Reshaping an antibody Fv against Leptospira GroES

The surface covered by this antibody was a patch of strands and loops, rich in glutamate and lysine, with a few hydrophobic side chains among them. It belonged to the co-chaperonin GroES of Leptospira borgpetersenii serovar Hardjo-bovis. Every structure here, and every gain, loss or tie, was a computed estimate and not a measurement.

Target sequence: MASIKPLGDRVLVEPRQEAEEKIGSIFVPDTAKEKPQEGKVVEIGSGKYEDGKLVPLEVKVGDTVLYGKYSGTEIKSEGKEYLIIRESDILAVVKK

Starting Fv: VH: QVQLQQSGAELMKPGASVKISCKATGYTITNHILAWVKQRPGHGLEWIGEIYAGEGEINYNEKFKGKATFTADTSSNTAYMQLSSLTSEDSAVYYCAREIVASPALGYWGQGTTLTVSS VL: DIQMTQTTSSLSASLGDRVTISCRASQDVDNELNWYQQKPDGTVKLLIYYADKLYSGVPSRFSGSGSGTDYSLTISNLEQEDIATYFCQQIYSYPRTFGGGTKLEIK

Backbone model:
Amino acid sequence: MASIKPLGDRVLVEPRQEAEEKIGSIFVPDTAKEKPQEGKVVEIGSGKYEDGKLVPLEVKVGDTVLYGKYSGTEIKSEGKEYLIIRESDILAVVKK
Amino acid sequence: QVQLQQSGAELMKPGASVKISCKATGYTITNHILAWVKQRPGHGLEWIGEIYAGEGEINYNEKFKGKATFTADTSSNTAYMQLSSLTSEDSAVYYCAREIVASPALGYWGQGTTLTVSS
Amino acid sequence: DIQMTQTTSSLSASLGDRVTISCRASQDVDNELNWYQQKPDGTVKLLIYYADKLYSGVPSRFSGSGSGTDYSLTISNLEQEDIATYFCQQIYSYPRTFGGGTKLEIK
Repeated sequence: MASIKPLGDRVLVEPRQEAEEKIGSIFVPDTAKEKPQEGKVVEIGSGKYEDGKLVPLEVKVGDTVLYGKYSGTEIKSEGKEYLIIRESDILAVVKK
Repeated sequence: QVQLQQSGAELMKPGASVKISCKATGYTITNHILAWVKQRPGHGLEWIGEIYAGEGEINYNEKFKGKATFTADTSSNTAYMQLSSLTSEDSAVYYCAREIVASPALGYWGQGTTLTVSS
Repeated sequence: DIQMTQTTSSLSASLGDRVTISCRASQDVDNELNWYQQKPDGTVKLLIYYADKLYSGVPSRFSGSGSGTDYSLTISNLEQEDIATYFCQQIYSYPRTFGGGTKLEIK
């Protein structure tokens, strides 16, 4: 994993490649845009400033999250595919 | 690294069928949409359709319904496109291509398979 | 079907030039517009997705712009390796459709 640090309310996510985590088999959307994806939070930004105070993100490094499949911006590092998305693009944190 | 390796060139007679393979390495084919694209000499690129093998979801361009059939073999990590009832209009280079993570845009392309249909 | 039109089919330019390639959709595609490069040997690469997002590993001299029905690819500081044919593609609706391509040659 490269030393990429997202800024602000951004989150670096590694999309999950596991066969046993098949959200699509439980929820079958009609279009690819509607399909949620699981990913692992690899890094997080420092948060947003509101009234001069830092409001940190709700997600943490190591969390498994659900996000909209085609959110954000893709970054490749050392042959691995990552996404930079905003916290608002995260639909849920998956409970362990 | 993600790579798509297609089967070799084919020379076919009209009326025959052909099956073009696309072997994926560096990812599991059930995790991403794979598209098939046609390119005739002097013509642009034409989207044939796509398959999301993990969900068995297939979308064909209406122009190719009945002509093209997509399948996938998860044990060999290989996608296939069969073209039936070949005519000279099917002579083209055919590509398989995988979506990127952020978009259905096609970020990984096979090397292309040349099909020649002649009498 | 959404028709994608690249009115310029062939373009010549000099090394170091800035060139702009245009693409028009028959209807609004909401920035769901991609740009591809095809080298003379047939190799295809993604350059730009979602109208203006640079794909990882693509040189920053490539940029995309536009909205609605009108989109452009700009190549600044043209290099020899940029000899290729450039295609736009909409992914707003099925079927996905490509423009006819613009062949770039360097004098």

Binder residues carry HC or LC for heavy or light chain, numbered sequentially along each chain rather than by an antibody scheme. All other residues are the target's.

The first design combined HC I33→L in CDR-H1 with HC Y52→K in CDR-H2. The isoleucine had grazed Y70, and the tyrosine K35, Q37 and K69. The pair ranked better and became the working design. The leucine made no steady contact, while the lysine formed a salt bridge with E34, and HC E57 lost its bridge to K35. The new charge pair was a plausible cause, though neither substitution was tested alone.

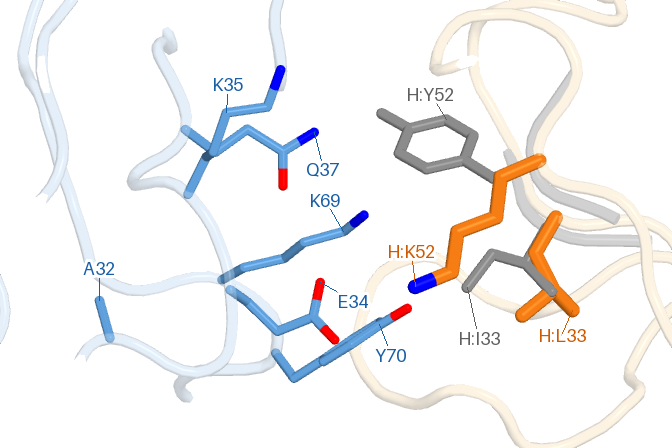
HC Y52→K and HC I33→L near E34, K35 and Y70, with old side chains gray, new ones orange and target residues blue. The close-ups each come from a single predicted structure, whose polar contacts are dashed; the text counts only contacts that most of the models share.

Next came HC V101→H in CDR-H3 and LC S56→Y in CDR-L2. The valine had nestled against P15, E74, E81 and L83, its backbone hydrogen-bonded to E74; the serine had bonded to the K76 backbone. Predicted affinity was far lower, and no reliable pose emerged. A polar ring may have suited the valine's partly greasy site poorly, or the tyrosine may have crowded K76.

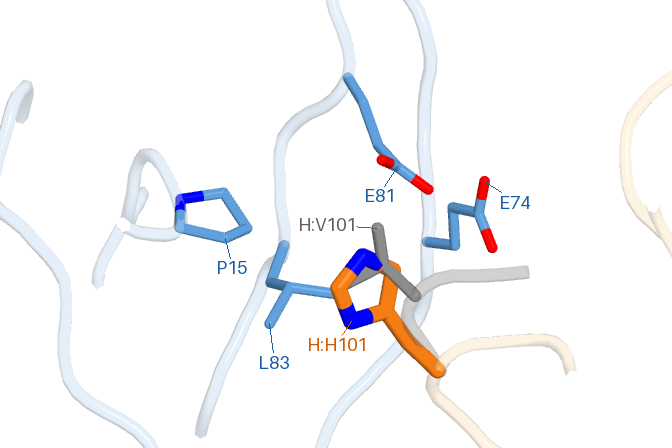
HC V101→H beside P15, E74, E81 and L83.

HC N31→P in CDR-H1 was paired with HC P104→R in CDR-H3. The asparagine had hydrogen-bonded to Q17 and the E18 backbone, and the proline had rested on Y70. This design ranked far worse and could not be placed with confidence. Proline cannot donate hydrogen bonds, and moving it between loops may have distorted both.

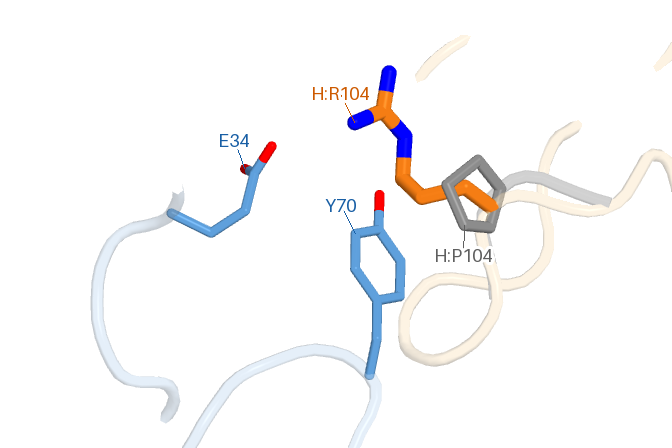
HC P104→R in overlay near E34 and Y70.

HC A102→V altered a CDR-H3 residue that lay against E74 and bonded to it through the backbone. The ranking stayed about level, so alanine was retained. Valine packed against T73 and E74, and CDR-H1 gained hydrogen bonds, but LC Y49, LC K53 and LC S56 lost theirs to the target backbone. Gains and losses perhaps cancelled.

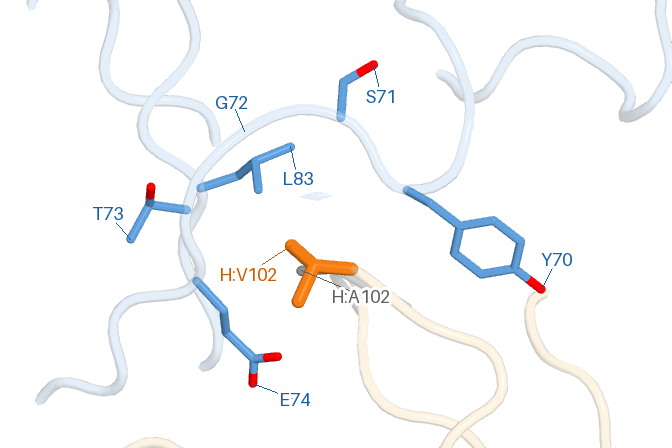
HC A102→V beside Y70, T73 and E74.

The following design made HC E99→F in CDR-H3 and LC K53→L in CDR-L2. The glutamate had packed against and hydrogen-bonded to Y70, and the lysine had bonded to the G72 backbone. Together they were predicted to destabilize the complex greatly, leaving its arrangement uncertain. Neither hydrophobic replacement could supply those side-chain bonds, which probably mattered.

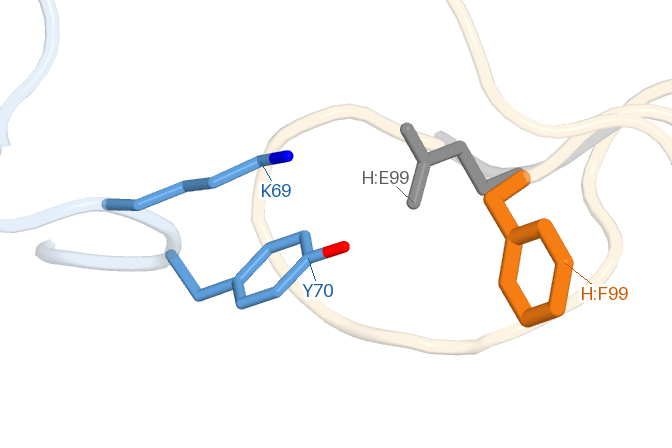
HC E99→F in overlay near K69 and Y70.

With HC K52→H and HC S103→P, the residues replaced were the lysine bridging to E34 and a CDR-H3 serine that brushed Y70. The design ranked much worse, with no dependable pose. Histidine, shorter and mostly neutral, probably could not keep the bridge, and proline may have strained the loop.

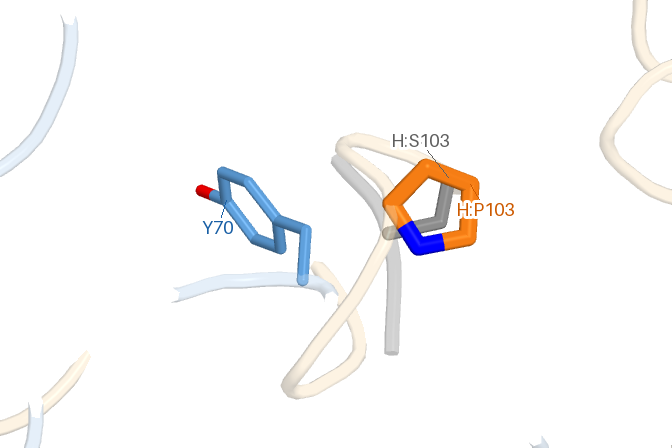
HC S103→P in overlay near Y70.

Then HC R98→E, HC V101→L and HC Y108→L changed CDR-H3 together. All the old residues had touched E81: arginine by a salt bridge, valine by packing, and tyrosine by packing and a hydrogen bond. The combination was expected to hurt badly, and its placement was unresolved. Setting a negative charge against E81 was an obvious suspect, though the blame could not be divided.

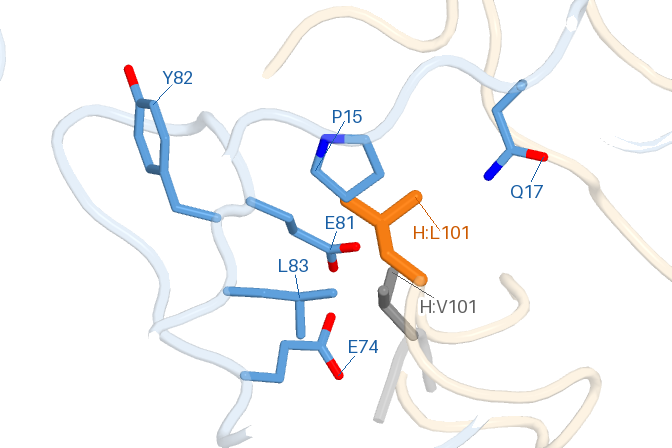
HC V101→L among P15, E74, E81 and L83.

HC V101→K and HC S103→D came with the framework substitution LC Y49→K. The valine had occupied the site by P15 and L83, the serine had skimmed Y70, and the tyrosine had bonded to the E74 backbone. Predicted affinity fell steeply, and the model settled on no convincing pose. Burying new charges may have cost more than nearby glutamates could repay.

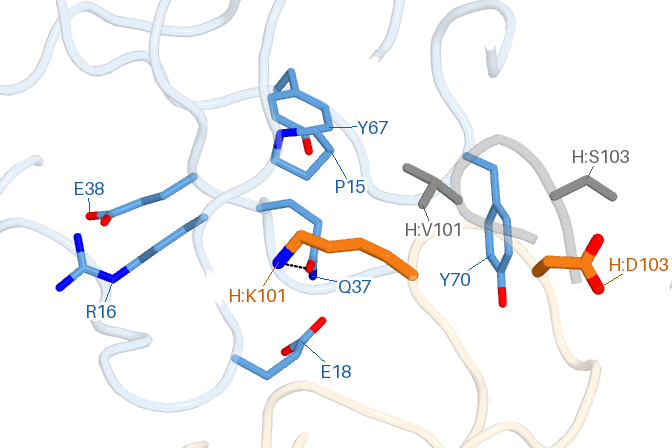
HC V101→K and HC S103→D with P15, R16, E18 and Y70.

Another design joined HC N31→Y, HC R98→Y and HC I100→A. These positions had provided hydrogen bonds to Q17 and E18, the bridge to E81, and slight contact with Y70 and E74, respectively. It ranked far below the working design and lacked a trustworthy pose. Tyrosines presumably could replace neither the compact amide nor the positive charge.

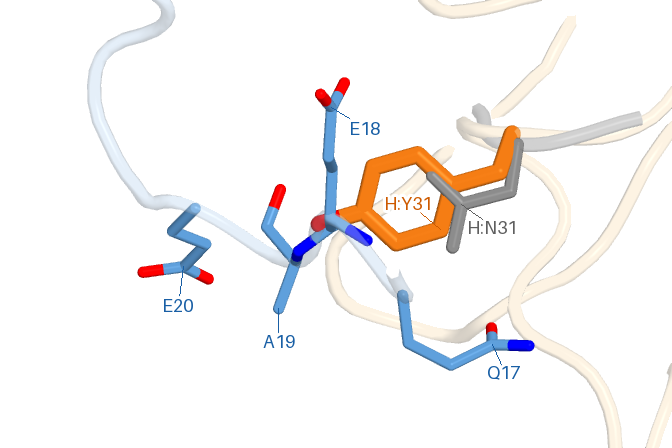
HC N31→Y in overlay near Q17, E18 and A19.

HC Y108→P, LC Y49→F and LC Y55→R each removed a tyrosine. The first had hydrogen-bonded to E81, the second to the E74 backbone, and the third, in CDR-L2, had lightly touched E74 and K76. Strong destabilization was predicted, with no clear binding geometry. Lost hydroxyls, a constrained backbone or arginine near K76 could each have contributed.

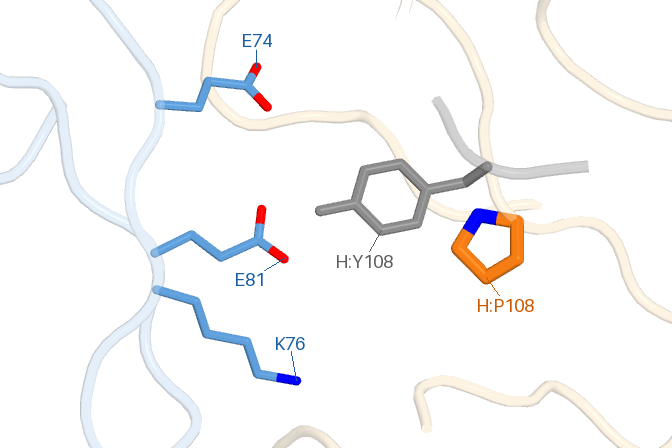
HC Y108→P beside E74, K76 and E81.

In CDR-H1, HC G26→H and HC T28→S were then combined with HC V101→L. The glycine had made no steady contact, the threonine had grazed E18 and A19, and the valine had sat against P15, E74, E81 and L83. Predicted affinity was higher, and this became the working design. Histidine just reached Q17, while serine packed against E18 and A19 and made a backbone-to-backbone bond with Q17. Leucine kept the valine's contacts, so it was tolerable in this company. HC A102 and LC Y49 lost their bonds to E74, but HC Q1 met G79 and LC Y55 met K76. A closer CDR-H1 fit or a better-filled hydrophobic site might have explained the gain.

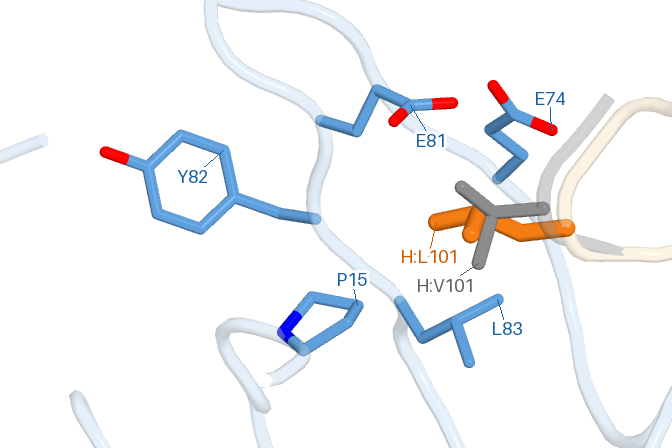
HC V101→L against P15, E74, E81 and L83.

HC E99→W replaced a glutamate that now bridged to K69 as well as bonding to Y70. It ranked far worse. The Fv adopted a different pose, with tryptophan against Q17, suggesting that the acid had helped to anchor the binder.

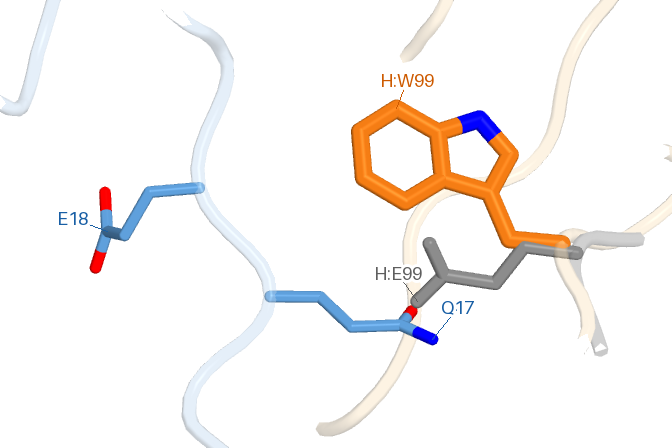
HC E99→W in overlay near Q17 and E18.

HC E99→D, HC A102→L and HC S103→N followed. The glutamate had held K69 and Y70, the alanine had only brushed Y70, G72 and E74, and the serine Y70. These were expected to hurt. Aspartate kept the salt bridge and hydrogen bond but lost the packing on Y70, which asparagine only skimmed. Leucine packed against E74, the HC L101 backbone bond moved from E74 to Y70, and LC S56 lost its bond to K76. A shorter acid beside a bulkier neighbor may have displaced the loop.

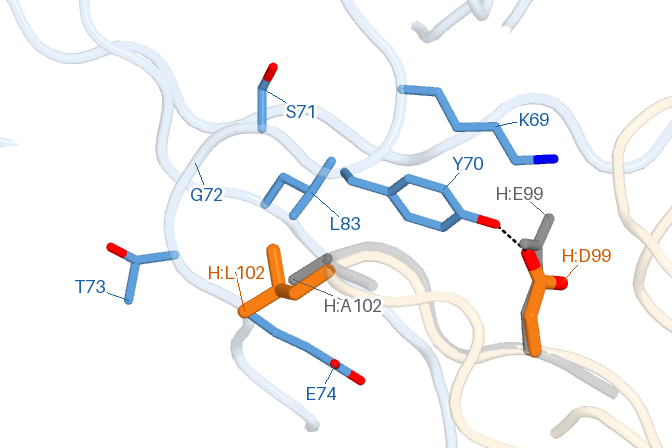
HC A102→L and HC E99→D near K69, Y70 and E74.

The same lightly touching alanine and serine were next changed by HC A102→H and HC S103→A. Predicted affinity dropped sharply, and no pose was credible. Histidine may have been too large, but the contacts offered no explanation.

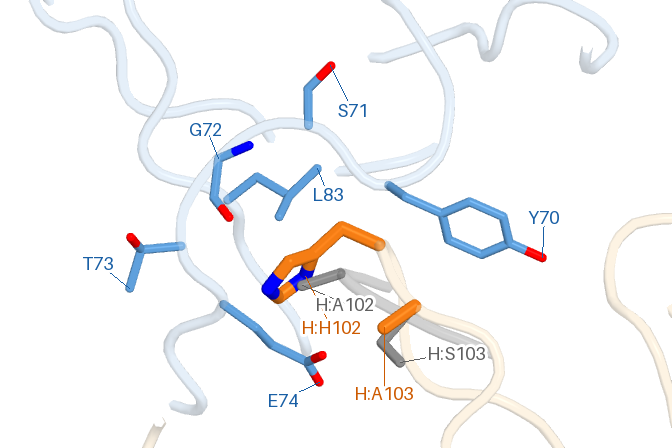
HC A102→H and HC S103→A in overlay near Y70, G72 and E74.

HC A102→V returned on the updated background, where alanine only grazed Y70, G72 and E74. It was predicted to stabilize the complex and joined the working design. Valine again packed against T73 and E74, this time without losses elsewhere. Its compact branch probably filled a gap, with a benefit that depended on the surrounding residues.

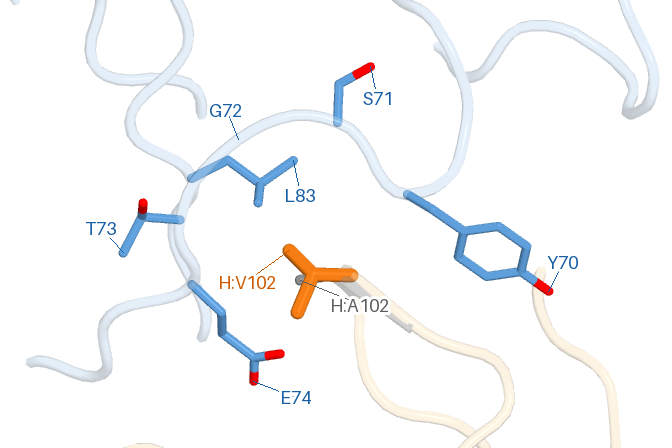
HC A102→V beside T73 and E74.

HC E99→R reversed the charge of the residue holding K69 and Y70. This was expected to hurt severely. The pose changed and arginine lay against Q17, plausibly because it could not pair with K69.

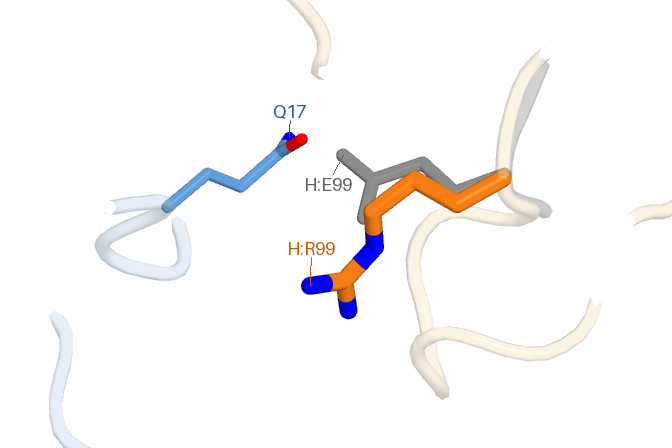
HC E99→R in overlay near Q17.

HC Y108→R exchanged a tyrosine that packed against K76 and E81 and hydrogen-bonded to the latter. Predicted affinity was essentially unchanged, and tyrosine stayed. Arginine bridged to E81 but brought its positive charge close to K76, which lost its bond from LC Y55. Attraction and repulsion seemed to balance.

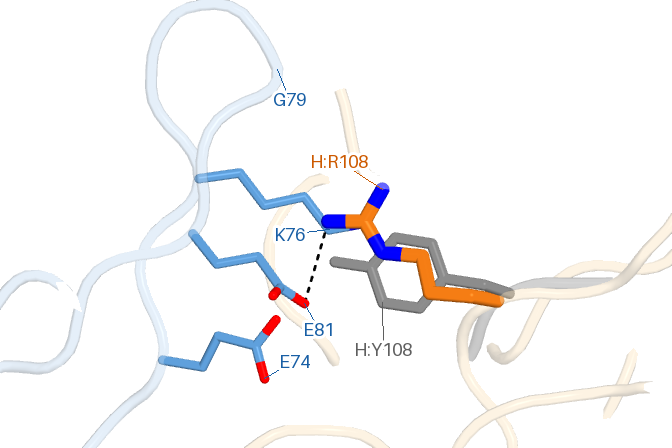
HC Y108→R with K76 and E81.

The best design carried HC G26→H, HC T28→S, HC I33→L, HC Y52→K, HC V101→L and HC A102→V. It ranked far better than the start, with a confidently modelled interface.

Final Fv: VH: QVQLQQSGAELMKPGASVKISCKATHYSITNHLLAWVKQRPGHGLEWIGEIKAGEGEINYNEKFKGKATFTADTSSNTAYMQLSSLTSEDSAVYYCAREILVSPALGYWGQGTTLTVSS VL: DIQMTQTTSSLSASLGDRVTISCRASQDVDNELNWYQQKPDGTVKLLIYYADKLYSGVPSRFSGSGSGTDYSLTISNLEQEDIATYFCQQIYSYPRTFGGGTKLEIK

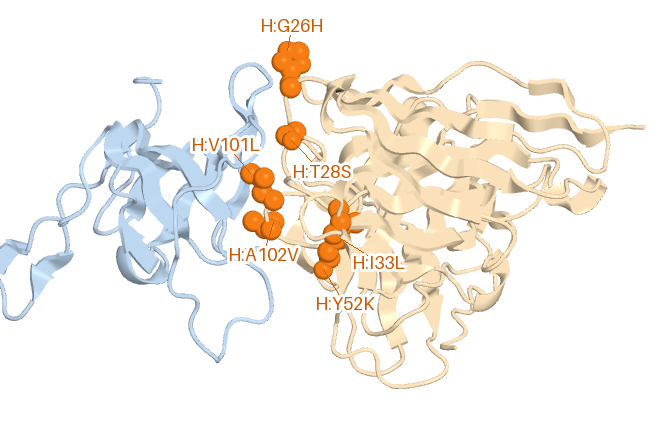
The final complex, with GroES pale blue, the Fv pale orange and substituted side chains as orange spheres.

For this target, the predictions favored a CDR-H3 with a hydrophobic center and matched charges around it. That meant an aliphatic side chain at HC 101 against P15 and L83, valine at HC 102 against T73 and E74, and proline retained at HC 104 on Y70. Glutamate at HC 99 held K69 and Y70, arginine at HC 98 paired with E81, and either tyrosine or arginine served at HC 108. At the edges, the favored design had lysine at HC 52 for E34, small polar residues at HC 28 and HC 31 along R16 to A19, and tyrosine at LC 55 for K76.

The clearest things to avoid were bulky aromatic or positive side chains at HC 99. Polar or charged residues at HC 101, loss of the HC 98 arginine and new loop prolines were also disfavored, though only ever tested alongside other substitutions.